User: The target is a DUF4242 domain-containing protein from Rhodohalobacter sp. SW132.

Target sequence: MPIYLPLKQYSNKKVPQNPKIYVMPKFVIERDLPGIHALNERDKKAAALNSYRAAKEIGPEIHWIHSYISKDKSHCVYVADNIDLVRKHADHADAPITNIFEIDYVLEITSSEGA

Starting antibody Fv, numbered sequentially along each chain: VH: QVQLTESGPGLVAPSQSLSITCTVSGFSLLAYNVHWVRQPPGKGLEWLVVIFIFGQTVYNSALKSRLSISKDNSKSQVFLKMNSLQTDDTAMYYCARMSFPLYWGQGTTLTVSS VL: DIELTQSPATLSVTPGDSVSLSCRASQSVEDYLHWYQQKSHESPRLLIKYASTRESGIPSRFSGSGSGTDFTLSINSVETEDFGMYFCQQSIQLPRTFGGGTKLEIK

The predicted pose of the binder on its target:
Amino acid sequence: MPIYLPLKQYSNKKVPQNPKIYVMPKFVIERDLPGIHALNERDKKAAALNSYRAAKEIGPEIHWIHSYISKDKSHCVYVADNIDLVRKHADHADAPITNIFEIDYVLEITSSEGA
Amino acid sequence: QVQLTESGPGLVAPSQSLSITCTVSGFSLLAYNVHWVRQPPGKGLEWLVVIFIFGQTVYNSALKSRLSISKDNSKSQVFLKMNSLQTDDTAMYYCARMSFPLYWGQGTTLTVSS
Amino acid sequence: DIELTQSPATLSVTPGDSVSLSCRASQSVEDYLHWYQQKSHESPRLLIKYASTRESGIPSRFSGSGSGTDFTLSINSVETEDFGMYFCQQSIQLPRTFGGGTKLEIK
């Protein structure tokens, strides 16, 4: 699902002459985190709070969306103006990066639904 | 409120081993990494090791052969061990949470003296 | 490992003077360079993060500049509580490394 954000939320000194929609780029950080699948509920809440807080400290140009957790890995999803903000979020959170990549699009069952 | 507190033996003879405990409160060891940093008297800071939330560790390469780190998530404790102590291991030892905002413990002094 | 070299080792100043402290990295750290103050018998205190961003609660007389390999901490009109040790730290990679420090002392 693309994230729609009002242009006013982004402090951009040069606004496109006829903007209709600005969609922030989406990124995934892959992290090798052995044992992550076994977090109890308290610790899941604590991990989520750390990620949220780090994004909030950087500012409105980055948002943590959610993370997918597998046995020994996380895939953390962000929208941000650029990849450098995503790297800075990881540094703010003192979190490792195994891989980072930009997402071009998301294919899902609702992509097959008629409008 | 976030707090880190180091406790250790204070005075140790050369060739012995150090064991220092960092007890944390106000956050989970499954949400934040813990770093150890030491500072010899009148000198700068030397980073020693990090233990990541799921147990991965990265050691200062110069000290790797003598260091080990572990933690007990349920007790909110991180354990630093250093073998084969020498007098130049005399320092203040800190544990720290190095996500922003930063939190440092108050430190514990280790003196290695015959 | 990234070596951080601070200069001068000691600055002797009178309260009210303005000073600049240098930190030079052996390779680019981009803006992942942070400045700390440490007073006797205290834990380090973060002043500036990411080269130029003051931490909350830090007086405006402290400012940071630079990127890449050359960084400066400036203190405009030094106050008596500012005397102590100052050091830089990089966070671009592990191991984290610190500069050797600059002592700011009363003349």

Advisor: All structures and binding outcomes here are computed predictions, not measurements.

User: Suppose I introduce VH F54L/F100Y and VL S91R. What happens to binding?

Advisor: Predicted binding increases. VL S91 hydrogen-bonds to target D91, whereas arginine forms a salt bridge and also bonds to that residue's backbone. This charge pairing plausibly helps, though the mutations are not tested separately. VH Y100 keeps the contacts with target H92, and the smaller VH L54 stays against target I36 and L39 but leaves L33 and P34. This candidate becomes the parent.

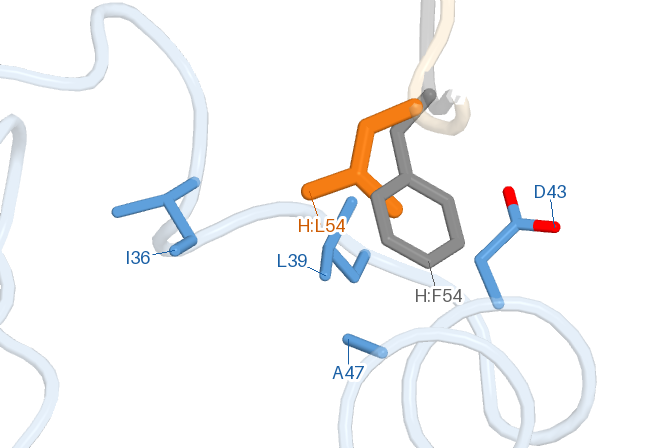
VH F54L near target I36, L39, D43 and A47, with the old side chain overlaid in gray, the new one orange and target residues blue. Throughout, dashed lines are the polar contacts of just the one model drawn; the text follows the consensus of the predictions, so the two can differ.

User: Say whether VH M98N with VL K49T raises binding.

Advisor: It doesn't; it lowers predicted binding, so the parent stays. Both original residues only graze the target, but contacts change elsewhere. Despite some gains, VH S99 leaves target A93 and VH Y100 loses its backbone hydrogen bond to target H92, suggesting that CDR-H3 sits less well.

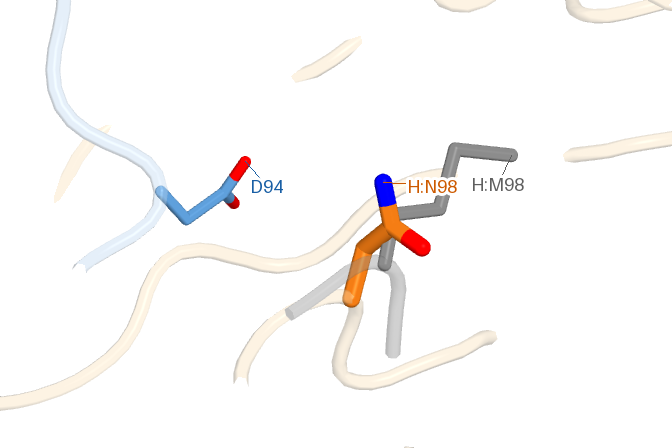
VH M98N near target D94.

User: Is binding preserved, improved or reduced following VH N33R/S99G and VL D31S?

Advisor: Reduced, in the prediction. VH R33 keeps the hydrogen bond to target D94's backbone but loses the one to its side chain. Glycine at VH 99 gives up the packing against target A93, and VL S31 cannot make the salt bridge to target K88. Any of these losses could matter.

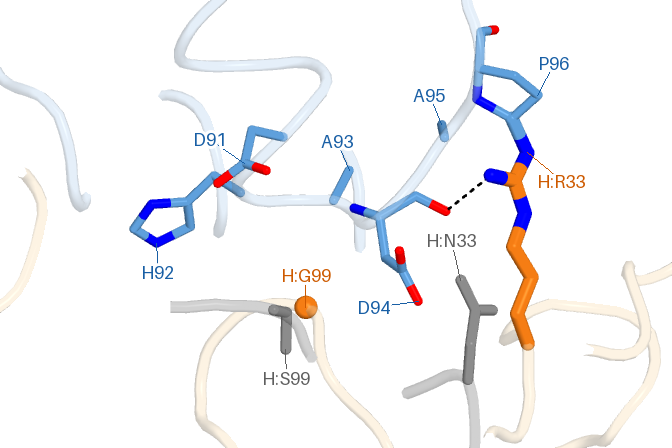
VH N33R/S99G beside target residues D91 to P96.

User: Is binding diminished with VH S99M and VL Y32E?

Advisor: Yes, predicted binding is greatly diminished. No reliable pose emerges, so the new contacts are unknown. Methionine may crowd the serine's place beside target A93, and glutamate may be repelled by target D91, where the tyrosine rests.

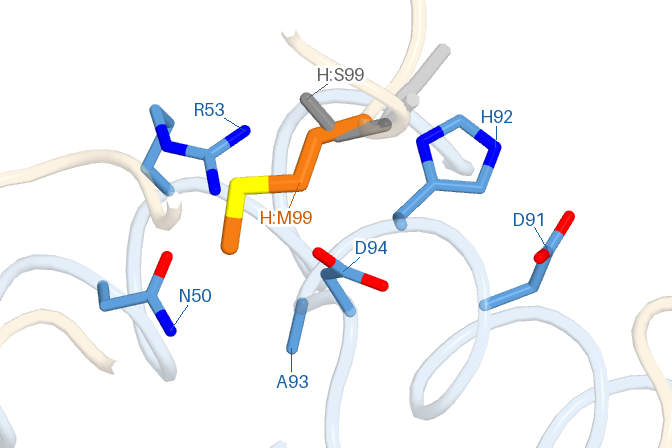
VH S99M near target N50, R53, A93 and D94.

User: Does VH F52Y/Y100G with VL R91S favor binding or disfavor it?

Advisor: The prediction strongly disfavors it, and the binder cannot be placed with confidence. Removing both the ring against target H92 and the salt bridge to target D91 is a likely cause. The effect of VH F52Y, at the contact with target P96, cannot be separated out.

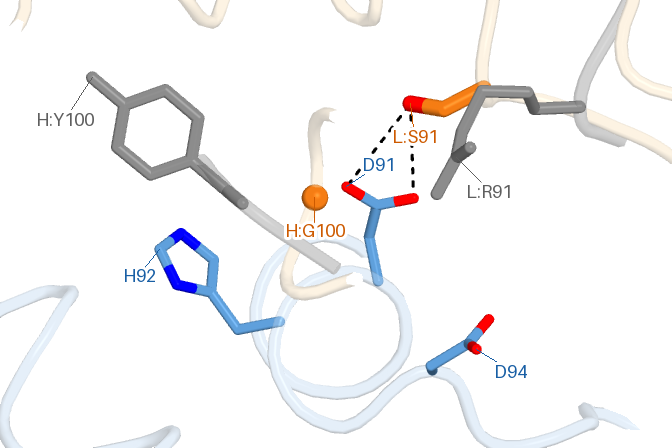
VH Y100G and VL R91S near target D91, H92 and D94.

User: What is the expected affinity change for VH M98Q with VL Y50F?

Advisor: An increase is expected, and this becomes the parent. VL F50 loses the hydroxyl's bond to target D91 but still lies against target K88, D91 and H92, so the ring seems sufficient. VH Q98, like methionine, only brushes the target. Elsewhere, VH Y100 gains a hydrogen bond to target E57 and VL Y32 to target D84, perhaps offsetting the lost salt bridge between VL R96 and target D94.

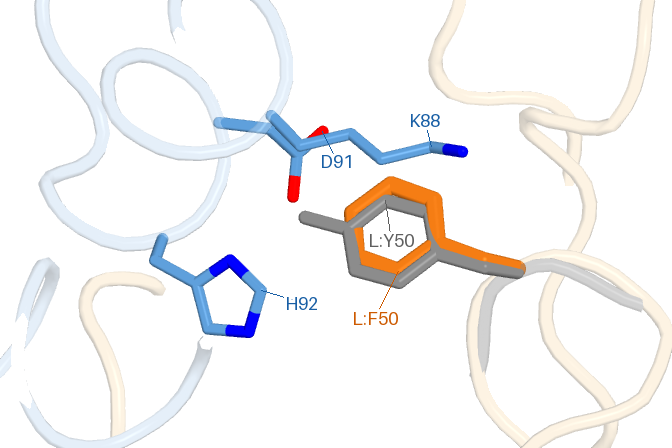
VL Y50F, old overlaid on new, near target K88, D91 and H92.

User: What happens to binding if I introduce VH L30W/S99K?

Advisor: Predicted binding decreases. VH W30 simply takes over the leucine's contact with target D43. VH K99 reaches target N50 and D94, but the hydrogen bonds from VH Y32 to target R53 and VH Y100 to target E57 disappear. The long lysine may displace its neighbors.

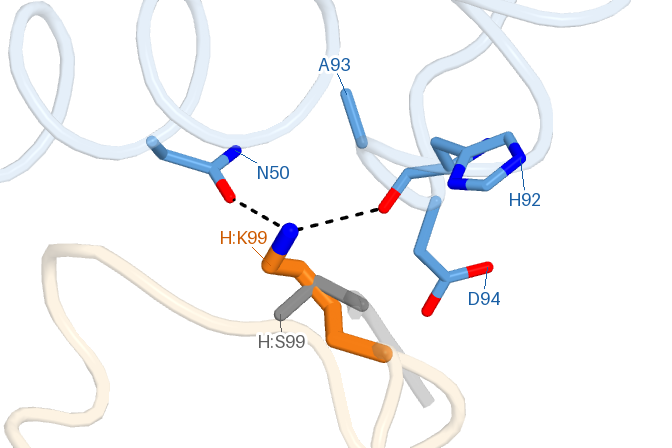
VH S99K near target N50, H92, A93 and D94.

User: Say whether VH L30T/F52Y raises binding.

Advisor: It does in the prediction, and both mutations carry forward. Where leucine only leans on target D43, VH T30 hydrogen-bonds to it, plausibly a better match for a carboxylate. VH Y52 keeps an aromatic ring against target P96. Their separate contributions are unknown.

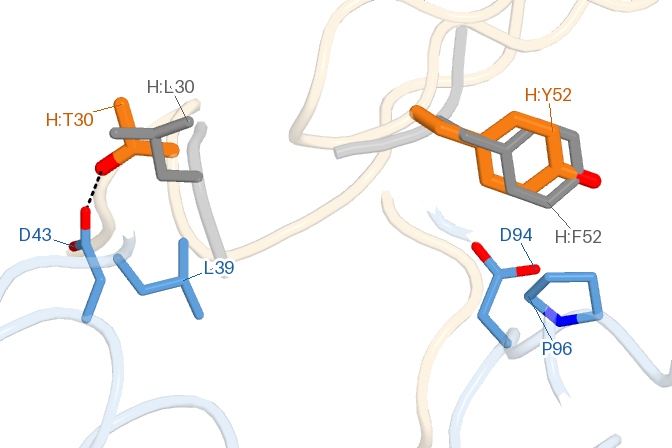
VH L30T/F52Y near target L39, D43, D94 and P96.

User: Is binding preserved, improved or reduced following VH Y32F/I53M/Q56R and VL E55V?

Advisor: Modelled binding is improved, making this the parent. VH M53 reaches hydrophobic target L39, where the parent's isoleucine has no stable contact. VL V55 removes a negative charge near target E57, probably easing repulsion. VH F32 trades a hydrogen bond to target R53 for packing against target N50, while VH R56 has no lasting partner. The credit belongs to the set.

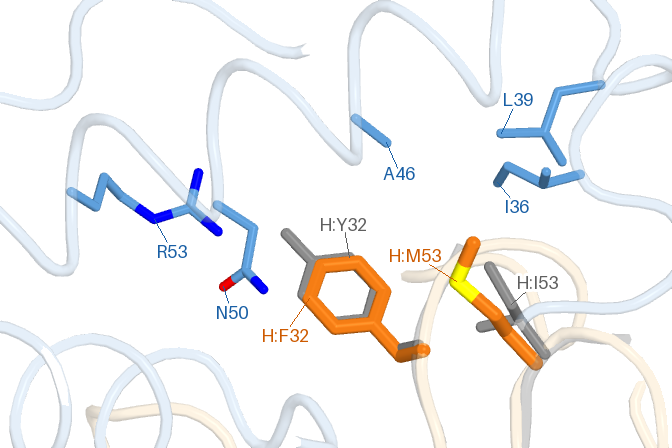
VH Y32F/I53M near target I36, L39, A46, N50 and R53.

User: Is binding diminished with VH R56I/S99D and VL F50M?

Advisor: Yes, predicted binding falls sharply. VH D99 still touches target A93 but brings a negative charge close to target D94, a likely penalty. VL M50 covers the same residues as the phenylalanine and VH I56 gains target P34, but VL Y32 loses its hydrogen bond to target D84.

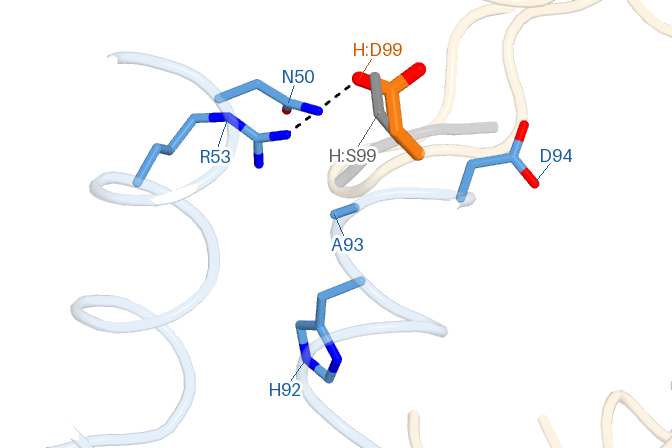
VH S99D near target N50, H92, A93 and D94.

User: Does VH N33D/Y100L with VL Y32T favor binding or disfavor it?

Advisor: It strongly disfavors predicted binding, leaving no trustworthy pose. In the parent, VH N33 hydrogen-bonds to target D94, which an aspartate would probably repel. The candidate also removes the tyrosines that meet target E57 and H92 on the VH side and target D84 and K88 on the VL side.

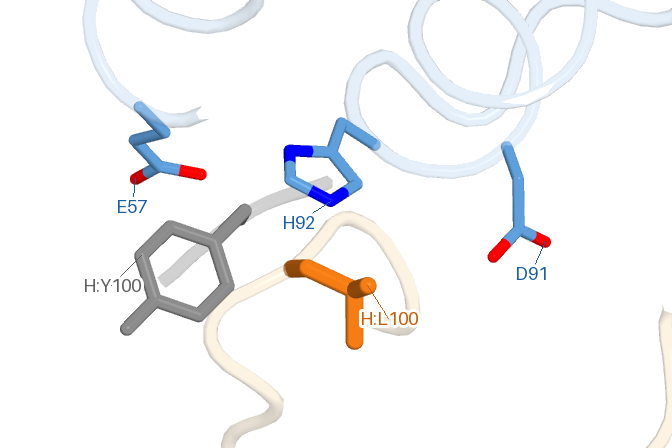
VH Y100L near target E57, D91 and H92.

User: What is the expected affinity change for VH L54I/S99E/Y100L with VL Y32G?

Advisor: A large decrease is expected. VH E99 puts an acid beside target D94, VH L100 holds target H92 but loses E57, and VL G32 has no side chain to reach target D84 or K88. VH I54 stays against target L33 and I36, so it seems the least likely cause.

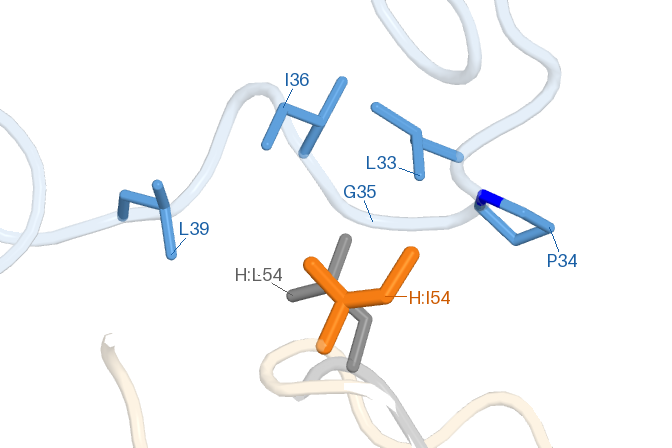
VH L54I near target L33, P34, G35, I36 and L39.

User: Suppose I introduce VH S99R and VL F50H. What happens to binding?

Advisor: Predicted binding decreases steeply, even though VH R99 adds hydrogen bonds to target N50 and a salt bridge to target E57. Packing suffers: VH F32 leaves target N50, VH M53 leaves target L39, and VL H50 bonds to target D91 but no longer rests on H92. The new polar contacts apparently do not repay a poorer fit.

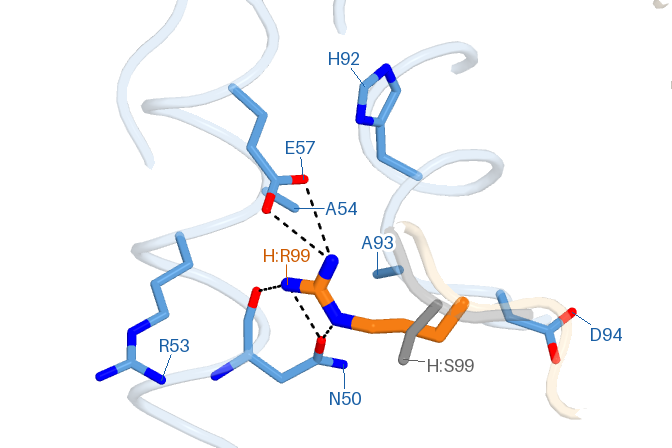
VH S99R near target N50, R53, E57 and A93.

User: Say whether VH R97K/Y100F with VL E30D/D31E raises binding.

Advisor: It doesn't; computed binding is much lower. VH F100 keeps target H92 but loses the tyrosine's contact with target E57, which may contribute. Yet VL E31 preserves the salt bridge to target K88, and VH K97 and VL D30 withdraw from like charges on target R53 and D84. The contacts do not explain so large a drop.

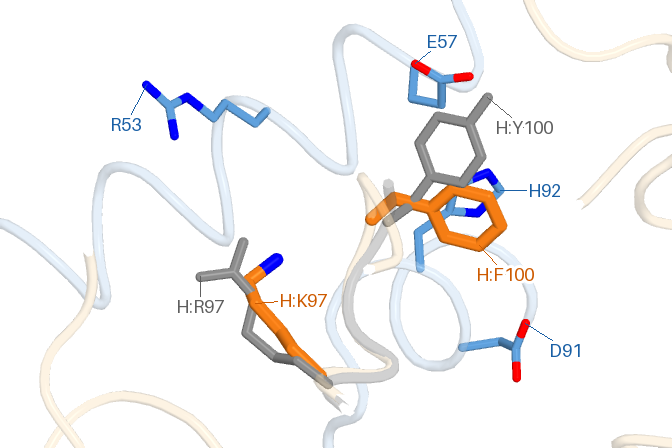
VH R97K/Y100F near target R53, E57, D91 and H92.

User: Is binding preserved, improved or reduced following VH S28D/Y52E/Y100K and VL Y32S?

Advisor: Predicted binding is greatly reduced, and the pose shifts. VH D28, VH E52 and VL S32 lose hold of target R42, P96, and D84 with K88, respectively. VH K100 reaches target N50 but loses the backbone bond to target H92. Replacing so much aromatic surface may unseat the binder.

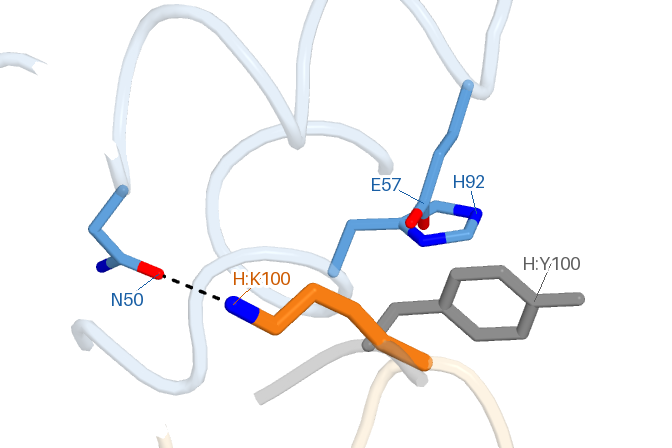
VH Y100K near target N50, E57 and H92.

User: Which design is best overall?

Advisor: The current parent, with VH L30T/Y32F/F52Y/I53M/F54L/Q56R/M98Q/F100Y and VL Y50F/E55V/S91R. It is predicted to bind far better than the start, with a confidently modelled interface.

Its sequence: VH: QVQLTESGPGLVAPSQSLSITCTVSGFSLTAFNVHWVRQPPGKGLEWLVVIYMLGRTVYNSALKSRLSISKDNSKSQVFLKMNSLQTDDTAMYYCARQSYPLYWGQGTTLTVSS VL: DIELTQSPATLSVTPGDSVSLSCRASQSVEDYLHWYQQKSHESPRLLIKFASTRVSGIPSRFSGSGSGTDFTLSINSVETEDFGMYFCQQRIQLPRTFGGGTKLEIK

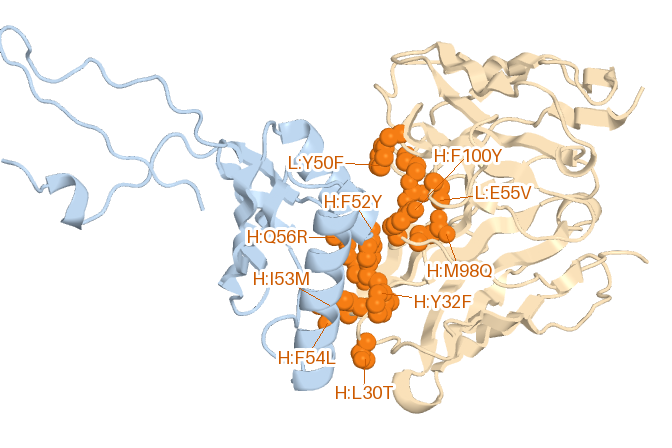
The whole final complex, with the target pale blue, the binder pale orange and the changed side chains as orange spheres.

User: What does this target want from a binder?

Advisor: Since the mutations come in groups, each preference is an inference. The predictions favor a positive charge and hydrogen-bond donors facing the target's central acids: VL R91 at target D91, and VH N33 and H35 at target D94. They favor aromatic rings around these, with VH Y100 on target E57 and H92, VL F50 on target K88, D91 and H92, VL Y32 at target D84 and K88, and VH Y52 on target P96.

Further out, they favor hydrophobic VH M53 and L54 on the target's L33, I36 and L39 patch, VH F32 against target N50, and small hydroxyl side chains at VH 28 and 30 for target R42 and D43.

They also favor keeping serine at VH 99, since every candidate with glycine or a larger residue there fares worse. They disfavor acids near target D94, replacing VH Y100 or VL Y32, and adding polar contacts at the expense of existing packing.